# Minibinder variants against pyridoxamine 5'-phosphate oxidase

The target is pyridoxamine 5'-phosphate oxidase from Actinomycetes.

Target sequence: MESMQQGDLRPIDAAECLELLAVRTVGMVAFVDDDGQQLVPVNYVVRDGDVIFRTSADSFLAQLADGHEDVAFATSHQAELDQHGWNVTVRGRTSPQDATDLVGAPPRTWAGGVRDVLVRLHPEHVSGRRVHLH

Starting binder sequence: LNLKGMNKKELKKVHKQMEKDFKKKIEEAEKQLKKDGKSEKEVKKARSKMEKAGKKSDSKVQKALDSGEDEQHFRDEIYDRVLIFNAAYRRALN

In silico complex, binder last:
Amino acid sequence: MESMQQGDLRPIDAAECLELLAVRTVGMVAFVDDDGQQLVPVNYVVRDGDVIFRTSADSFLAQLADGHEDVAFATSHQAELDQHGWNVTVRGRTSPQDATDLVGAPPRTWAGGVRDVLVRLHPEHVSGRRVHLH
Amino acid sequence: LNLKGMNKKELKKVHKQMEKDFKKKIEEAEKQLKKDGKSEKEVKKARSKMEKAGKKSDSKVQKALDSGEDEQHFRDEIYDRVLIFNAAYRRALN
Repeated sequence: MESMQQGDLRPIDAAECLELLAVRTVGMVAFVDDDGQQLVPVNYVVRDGDVIFRTSADSFLAQLADGHEDVAFATSHQAELDQHGWNVTVRGRTSPQDATDLVGAPPRTWAGGVRDVLVRLHPEHVSGRRVHLH
Repeated sequence: LNLKGMNKKELKKVHKQMEKDFKKKIEEAEKQLKKDGKSEKEVKKARSKMEKAGKKSDSKVQKALDSGEDEQHFRDEIYDRVLIFNAAYRRALN
């Protein structure tokens, strides 16, 4: 017996989606490479409307710093007791991010040297939905 | 913060308290930045960013309340704006 009904999904405009991204610190990056579809959790920050995450230079994720198209990023929030939630998805292109050019605290970083690569995801498509139960 | 079951009158009171809480947090952040040895310029810049975020949050909640949308939409806006402001507050202290 199910006492719950399907929740209401309401779209969130792109500007608010980008503000909501700053609420979380972990999300999922998705892209296609020679090994197939990849889906990987990353720590991130939002700066100037872009998603910035870090990886090791030895990680397969470092390829994204070379400029990759059709990269997706998503995060979500759910507060079940408050019946409040949302999800935000971003799709766009990546580029390298120089750590010295980043204002404010970066995503969690490793000890210096070439092992620490920052990737900047430039949103080309942004969508999001609020979710709540009636 | 639990807005479940609140009617529009109660939500308006929460919005008003939210405005007061944001102002108090901005004052606390300013004091903490000064205690941390930040320059007058750095403190002013951080305060300005938090004030802008707070004013934007207040305006969006007020617009939602004035639009006559249902109560769940008002709750969603308040929840979102509290989360967004708190993220801006924490960023200012980094």

All structures and binding effects described here are inferred by computation, not measured.

## Trial 1: Asp58→Leu

Asp58, in the binder's second helix, makes no lasting contact with the target. Replacing it with leucine is predicted to stabilize the complex, and the variant becomes the baseline, the design against which the next trial is compared. Leu58 does not engage the target either, so contacts do not explain the gain. Leucine's greater preference for helices may support the binder's fold.

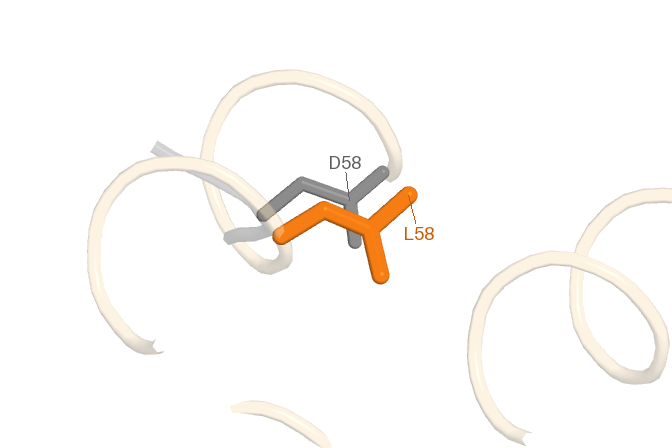
Asp58→Leu, with the old side chain in gray and the new in orange; target residues, blue in other close-ups, are too distant to appear. Here and below, any dashes link polar atoms that lie close in one sampled model; the description keeps to bonds found in a majority of the models.

## Trial 2: His73→Tyr + Arg91→Gln

In the binder's third helix, His73 grazes target Arg10, and Arg91 brushes target Arg47. The double mutant scores above the baseline and replaces it. Tyr73 rests against Arg10, Gln91 lightly touches target Val46 and Arg47, and binder Asp80 gains a hydrogen bond to target Trp86. Better aromatic packing and less repulsion between arginines are both plausible causes.

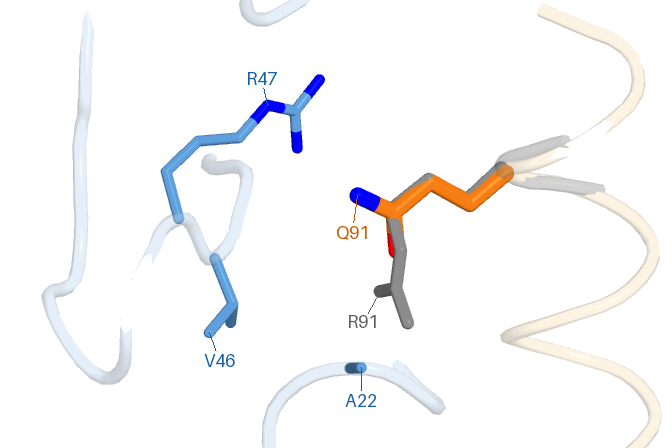
Arg91→Gln beside target Ala22, Val46 and Arg47.

## Trial 3: Tyr79→His + Asp80→Glu

Binder Tyr79 lies against target Asp82 and His84. Its neighbor Asp80 sits near the target's Glu16, touches Leu20, hydrogen-bonds to His84 and Trp86, and forms a salt bridge with Arg130. The pair of mutations is expected to reduce affinity and is dropped.

His79 adds a hydrogen bond to Asp82, but Glu80 lacks the one to Trp86, and binder Arg81 loses its salt bridge to Glu16. The longer acid may fit poorly, although the smaller ring at position 79 could also contribute.

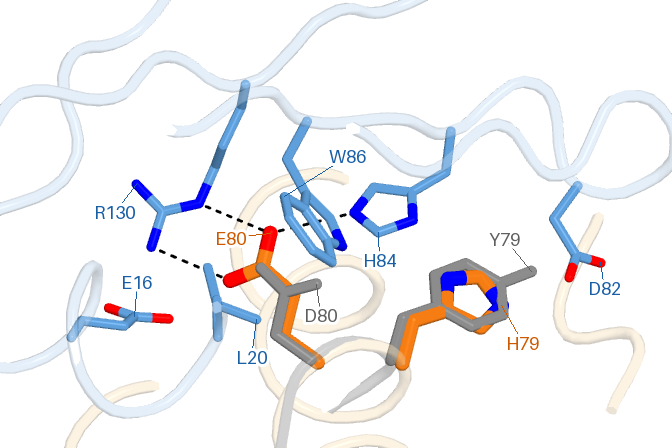
Tyr79→His + Asp80→Glu among target Glu16, Leu20, Asp82, His84, Trp86 and Arg130.

## Trial 4: Asn2→Val + Arg81→Lys

Binder loop residue Asn2 skims target Asp82, while Arg81, in the third helix, forms salt bridges with target Glu16 and Glu19. The variant is expected to be a weaker binder, so the baseline stands. Val2 remains peripheral. Lys81 keeps the bridge to Glu16, loses Glu19 and lies near the positive target Arg130, which suggests that arginine's broad guanidinium group spans these acids better.

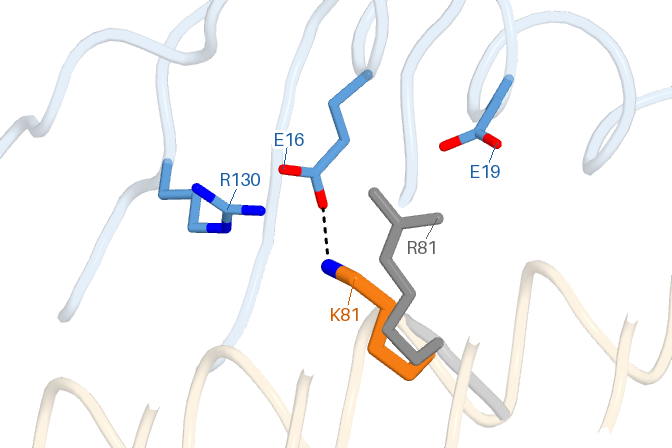
Arg81→Lys with target Glu16, Glu19 and Arg130.

## Trial 5: Ile84→Lys

Ile84, in the binder's third helix, nestles against Glu19 and Leu20 on a target helix. Lysine here is predicted to destabilize the complex severely and is rejected. The variant has no reliably modelled binding arrangement. The site probably needs compact hydrophobic packing, which a flexible, charged side chain cannot supply even with an acid nearby.

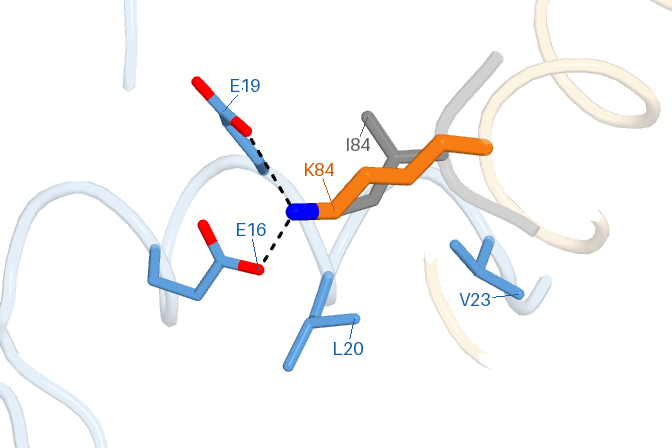
Ile84→Lys with target Glu16, Glu19, Leu20 and Val23.

## Trial 6: Asp70→Pro

Asp70, in the loop before the binder's third helix, pairs with the charge of target Arg10. The proline variant scores about level with the baseline and is not adopted. Pro70 has no stable target contact, and binder Asp76 no longer leans on target Arg130. The salt bridge may be worth little, or a stiffer loop may offset its loss.

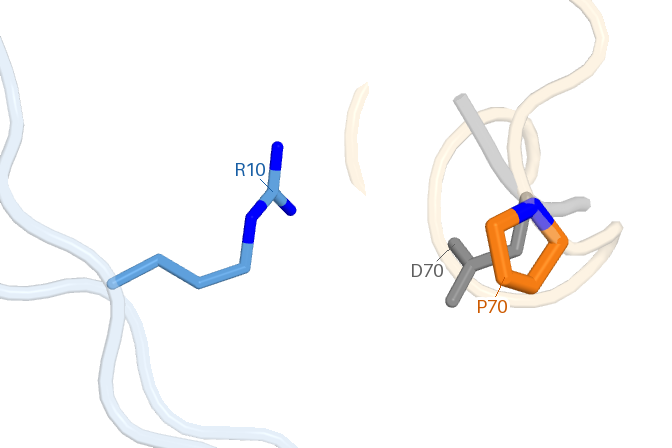
Asp70→Pro near target Arg10.

## Trial 7: Asp80→Gln

Binder Asp80 bonds to target His84, Trp86 and Arg130, but sits close to the like charge of target Glu16. Glutamine is expected to leave affinity about unchanged, and aspartate stays. Gln80 touches target Leu20 and hydrogen-bonds to Arg130, while binder Lys60 and Glu69 gain salt bridges to target Glu16 and Arg10, respectively. These gains and the relief of repulsion may balance the lost bonds.

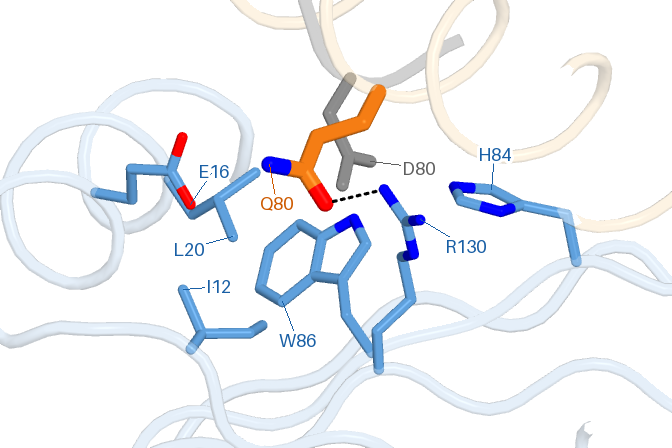
Asp80→Gln surrounded by target Ile12, Glu16, Leu20, His84, Trp86 and Arg130.

## Trial 8: Glu69→Met + Glu77→Tyr

In the baseline, loop residue Glu69 has no persistent target contact, while third-helix Glu77 bridges to target Arg130 near target Glu16. This variant scores below the baseline and is set aside.

Met69 stays unengaged, and Tyr77 only grazes Glu16 and Arg130. Binder Tyr79, Asp80 and Arg81 also lose interactions with target Asp82, Trp86 and Glu16, respectively. Removing the charge at position 77 may unsettle this polar network, though that mutation is not tested alone.

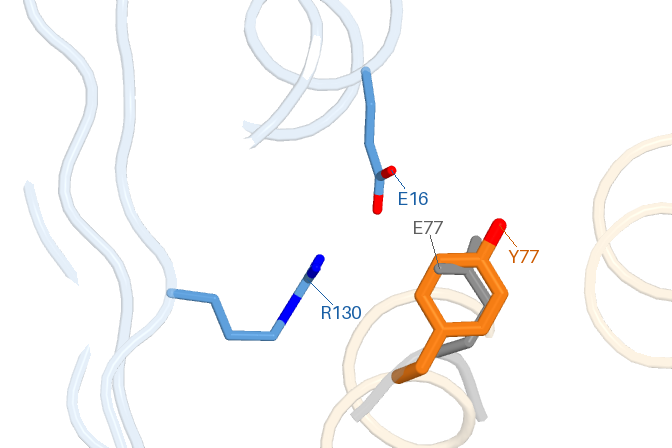
Glu77→Tyr with target Glu16 and Arg130.

## Trial 9: Asn94→Arg

The binder's last residue, Asn94, makes glancing contact with target Ala105. Arginine has little predicted effect on the stability of the complex and is not kept. Arg94 settles against Ala105 and hydrogen-bonds to the backbone of target Pro106, while binder Asp80 loses its bond to target Trp86. Contacts at a potentially mobile chain end may add little.

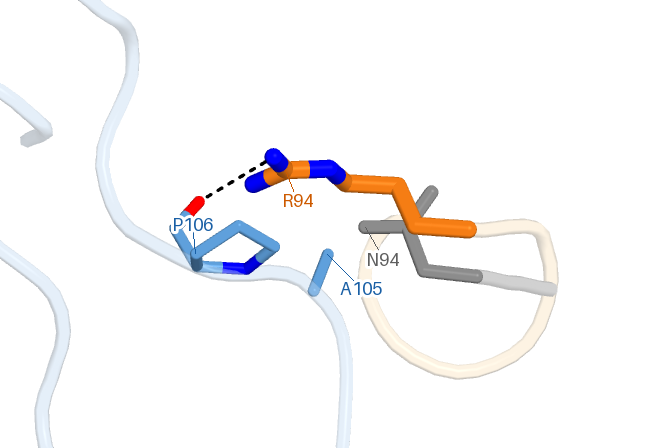
Asn94→Arg beside target Ala105 and Pro106.

## Trial 10: Asp70→Pro + Phe74→Ile + Asp80→Asn

Binder Asp70 pairs with target Arg10, third-helix Phe74 has no regular target contact, and Asp80 bonds to target His84, Trp86 and Arg130. Together the mutations are expected to enhance affinity, and all three enter the baseline.

Asn80 touches target Leu20 and keeps the His84 hydrogen bond without placing a negative charge beside target Glu16. Pro70 and Ile74 do not engage the target, but binder Glu69 now pairs with Arg10, and binder Tyr73 gains packing and a backbone hydrogen bond with Arg130. Because Asp70→Pro alone is neutral, the gain probably involves Asn80, Ile74 or the combination.

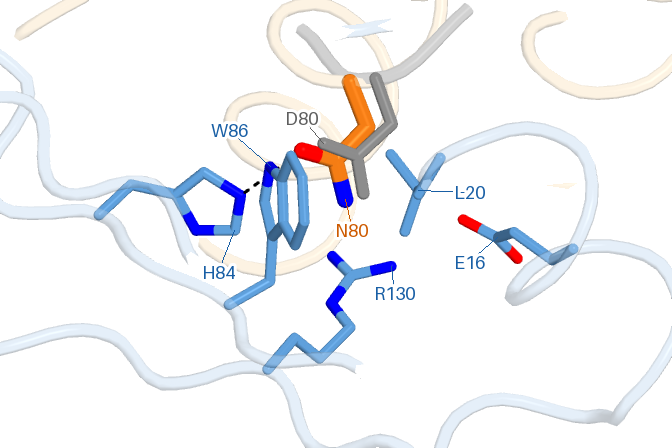
Asp80→Asn with target Glu16, Leu20, His84, Trp86 and Arg130.

## Trial 11: Asn80→Tyr

Binder Asn80 fits against target Leu20 and His84. The tyrosine variant is expected to be a much weaker binder and is discarded. Tyr80 reaches instead to target Trp86, Arg130 and the backbone of Gly85, while binder Tyr73 loses Arg130 and binder Tyr79 loses its packing with target Asp82. The ring seems too bulky to fit without disturbing its neighbors.

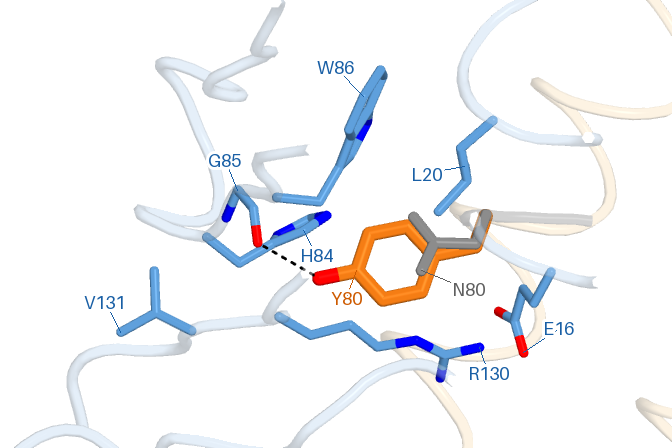
Asn80→Tyr among target Leu20, His84, Gly85, Trp86 and Arg130.

## Trial 12: Tyr73→Phe + Asp76→Met

Binder Tyr73 contacts target Arg10 and Arg130. One helical turn along, Asp76 touches target His84 and hydrogen-bonds to target His132. The variant scores far below the baseline, which is retained.

Phe73 keeps only Arg10, and Met76 lies against His84 and Arg130 but lets go of His132, as does the packing of binder Gln72. A new salt bridge from binder Arg75 to target Asp82 does not compensate. Both mutations remove polar groups that may help position this end of the helix.

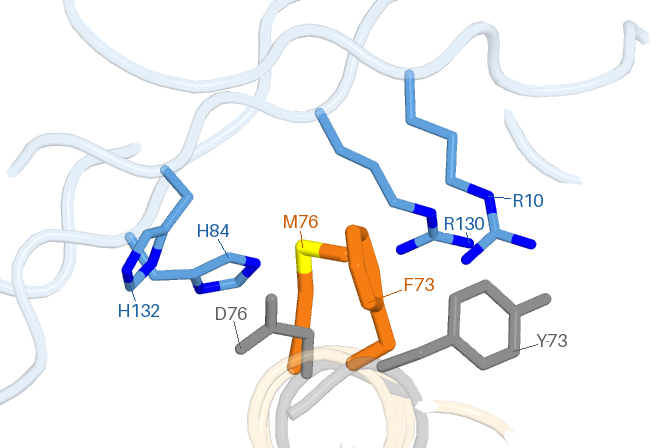
Tyr73→Phe + Asp76→Met with target Arg10, His84, Arg130 and His132.

## Trial 13: Arg81→Lys + Ile84→Met

Binder Arg81 bridges target Glu16 and Glu19, and Ile84 rests on target Glu19 and Leu20. Although both mutations are conservative, they are predicted to destabilize the complex greatly and are rejected. No dependable docking geometry emerges. Charge and hydrophobicity are preserved, so side-chain shape probably matters at one or both positions.

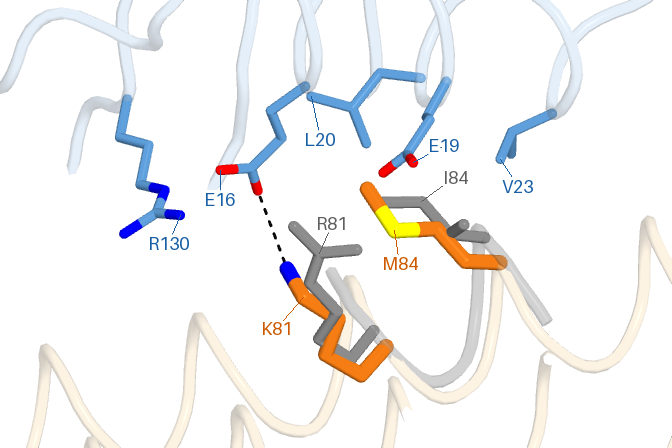
Arg81→Lys + Ile84→Met with target Glu16, Glu19, Leu20, Val23 and Arg130.

## Trial 14: Tyr73→Asp + Arg81→Asp + Asn94→Arg

Binder Tyr73 lies against target Arg10 and Arg130, Arg81 pairs with target Glu16 and Glu19, and Asn94 touches target Ala105. The set is expected to reduce affinity sharply and is not carried forward.

Asp73 gains a salt bridge to Arg10 but loses Arg130, and Arg94 makes only faint contacts. Asp81 trades its salt bridges for repulsion from Glu16. That charge reversal is a likely contributor, though its share cannot be separated.

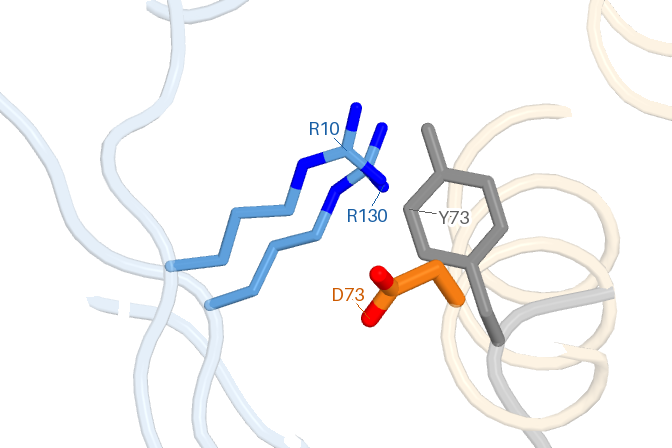
Tyr73→Asp near target Arg10 and Arg130.

## Trial 15: Lys56→Ala + Gln72→His + Asn94→Gln

Lys56, in the binder's second helix, forms a salt bridge with target Glu19. Gln72, early in the third helix, hydrogen-bonds to target His132, and Asn94 touches target Ala105. The variant is expected to be a stronger binder and becomes the baseline.

His72 lies against target His132 and His134, and Gln94 stays on Ala105. Ala56 leaves the interface, while binder Lys60 gains a salt bridge to target Asp13. Broader histidine packing and this new charge pair may outweigh the lost bonds, but no single mutation can be credited.

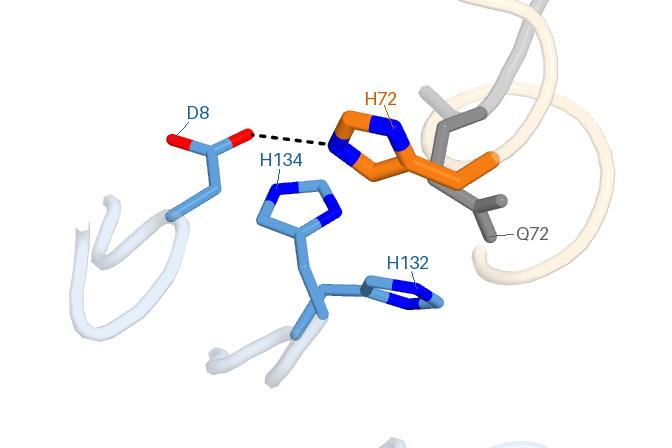
Gln72→His beside target Asp8, His132 and His134.

## Trial 16: Tyr73→Arg + Asp76→Leu + Glu77→Tyr

Binder Tyr73 and Glu77 both engage target Arg130, while Asp76 contacts target His84 and His132. The triple mutant scores far below the baseline and is dropped. The binder docks differently, with all three new residues against target Pro96, Leu76 also on target Asp98, and Tyr77 on target Asp66. Removing acids and adding a positive charge probably spoils the match to target Arg10 and Arg130.

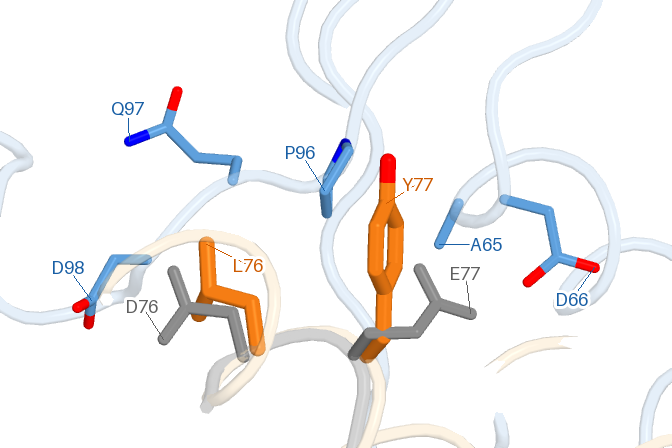
Asp76→Leu + Glu77→Tyr near target Asp66, Pro96 and Asp98, with the old binder superimposed on the new pose.

## Trial 17: Arg75→Tyr + Asn80→Tyr

In the binder's third helix, Arg75 pairs with target Asp82, and Asn80 contacts target Leu20 and His84. The tyrosines are predicted to destabilize the complex strongly, and neither is kept.

Tyr75 exchanges its salt bridge for contact with target His84 and His132, and Tyr80 hydrogen-bonds to the target backbone at Gly85 and Val131. Binder Tyr73 and Leu83 lose target Arg130 and His77, respectively. Crowding by Tyr80, as inferred in trial 11, could explain the result, leaving the effect of Tyr75 unknown.

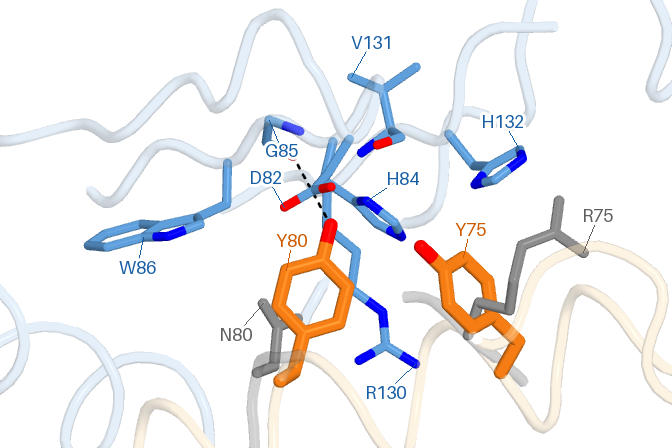
Arg75→Tyr + Asn80→Tyr among target Asp82, His84, Gly85, Trp86, Arg130, Val131 and His132.

## Trial 18: Leu3→Arg + Arg90→Ala + Gln94→Asn

Binder loop residue Leu3 brushes target Asp82, third-helix Arg90 skims target Ala22 and Val23, and Gln94 rests on target Ala105. Predicted affinity is essentially unchanged, so the baseline stands. Arg3 and Ala90 make no lasting contacts, Asn94 keeps Ala105, and binder Tyr79 gains contacts with target His77 and Ala79. The mutated positions appear tolerant, though opposing effects could cancel.

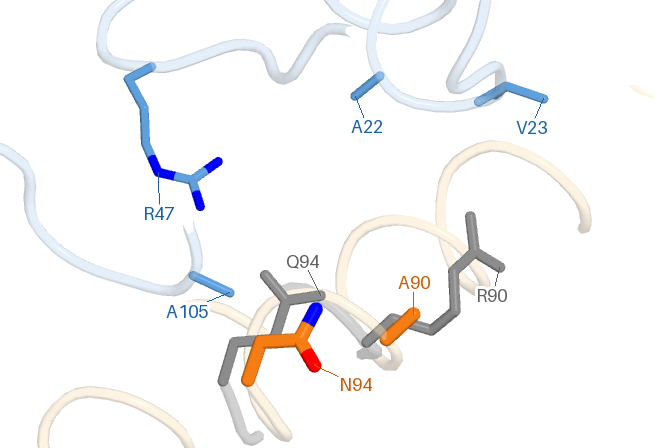
Arg90→Ala + Gln94→Asn with target Ala22, Val23, Arg47 and Ala105.

## Trial 19: His72→Asn + Asp76→Gln + Ile84→Tyr

Binder His72 touches target His132 and His134, Asp76 hydrogen-bonds to His132, and Ile84 sits against target Glu19 and Leu20. The variant is expected to be a far weaker binder and is rejected. Its placement on the target is too uncertain to assign contacts. Tyrosine may be too large for position 84, but weakened contact with the target histidines could also matter.

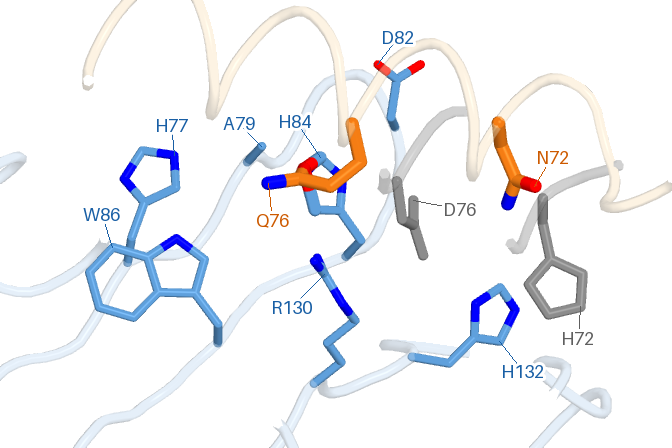
His72→Asn + Asp76→Gln with target Asp82, His84, Arg130 and His132 among the residues shown.

## The final design

The best design comes from trial 15 and scores far above the start. It carries Lys56→Ala + Asp58→Leu + Asp70→Pro + Gln72→His + His73→Tyr + Phe74→Ile + Asp80→Asn + Arg91→Gln + Asn94→Gln, and its interface is predicted with confidence.

Final binder sequence: LNLKGMNKKELKKVHKQMEKDFKKKIEEAEKQLKKDGKSEKEVKKARSKMEKAGKASLSKVQKALDSGEPEHYIRDEIYNRVLIFNAAYRQALQ

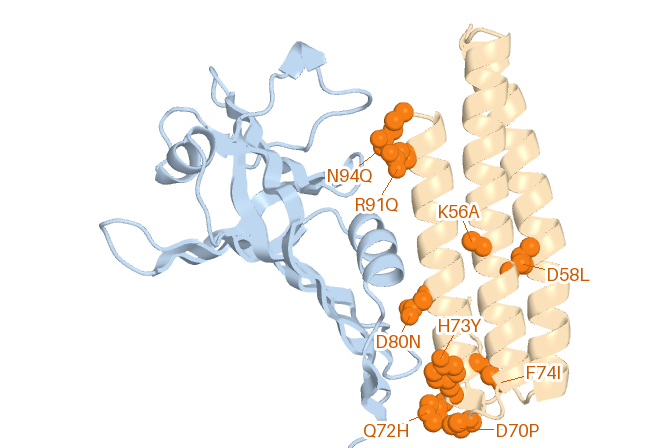
The final complex, with the target in pale blue, the binder in pale orange and side chains that differ from the start as orange spheres.

## What this target wants from a binder

The predictions favor an interface carried by the binder's third helix. Its hydrophobic patch places Leu83 on target Val23 and His77, Ile84 on target Glu19 and Leu20, and Ala87 on target Ala22 and Val23. Every variant that replaces Ile84 scores far lower, although only lysine is tested alone.

Around that patch, the favored designs match the target's charges. Binder Arg81 pairs with target Glu16 and Glu19, Glu77 with target Arg130, Arg75 with target Asp82, Glu69 with target Arg10, and Lys60 with target Asp13 and Glu16. Binder position 80 suits a modest polar side chain, with asparagine in the best design. Earlier in the helix, the predictions favor Tyr73 against target Arg10 and Arg130, and His72 and Asp76 against target His132, though this evidence comes from combined mutations. Away from the interface, they prefer leucine to aspartate at binder position 58.

The predictions argue against tyrosine at binder position 80 and lysine at 84 and, less directly, against lysine or aspartate at 81, hydrophobic residues at 76 and tyrosine at 77. Extra contacts at the binder's C-terminus bring little predicted benefit on their own.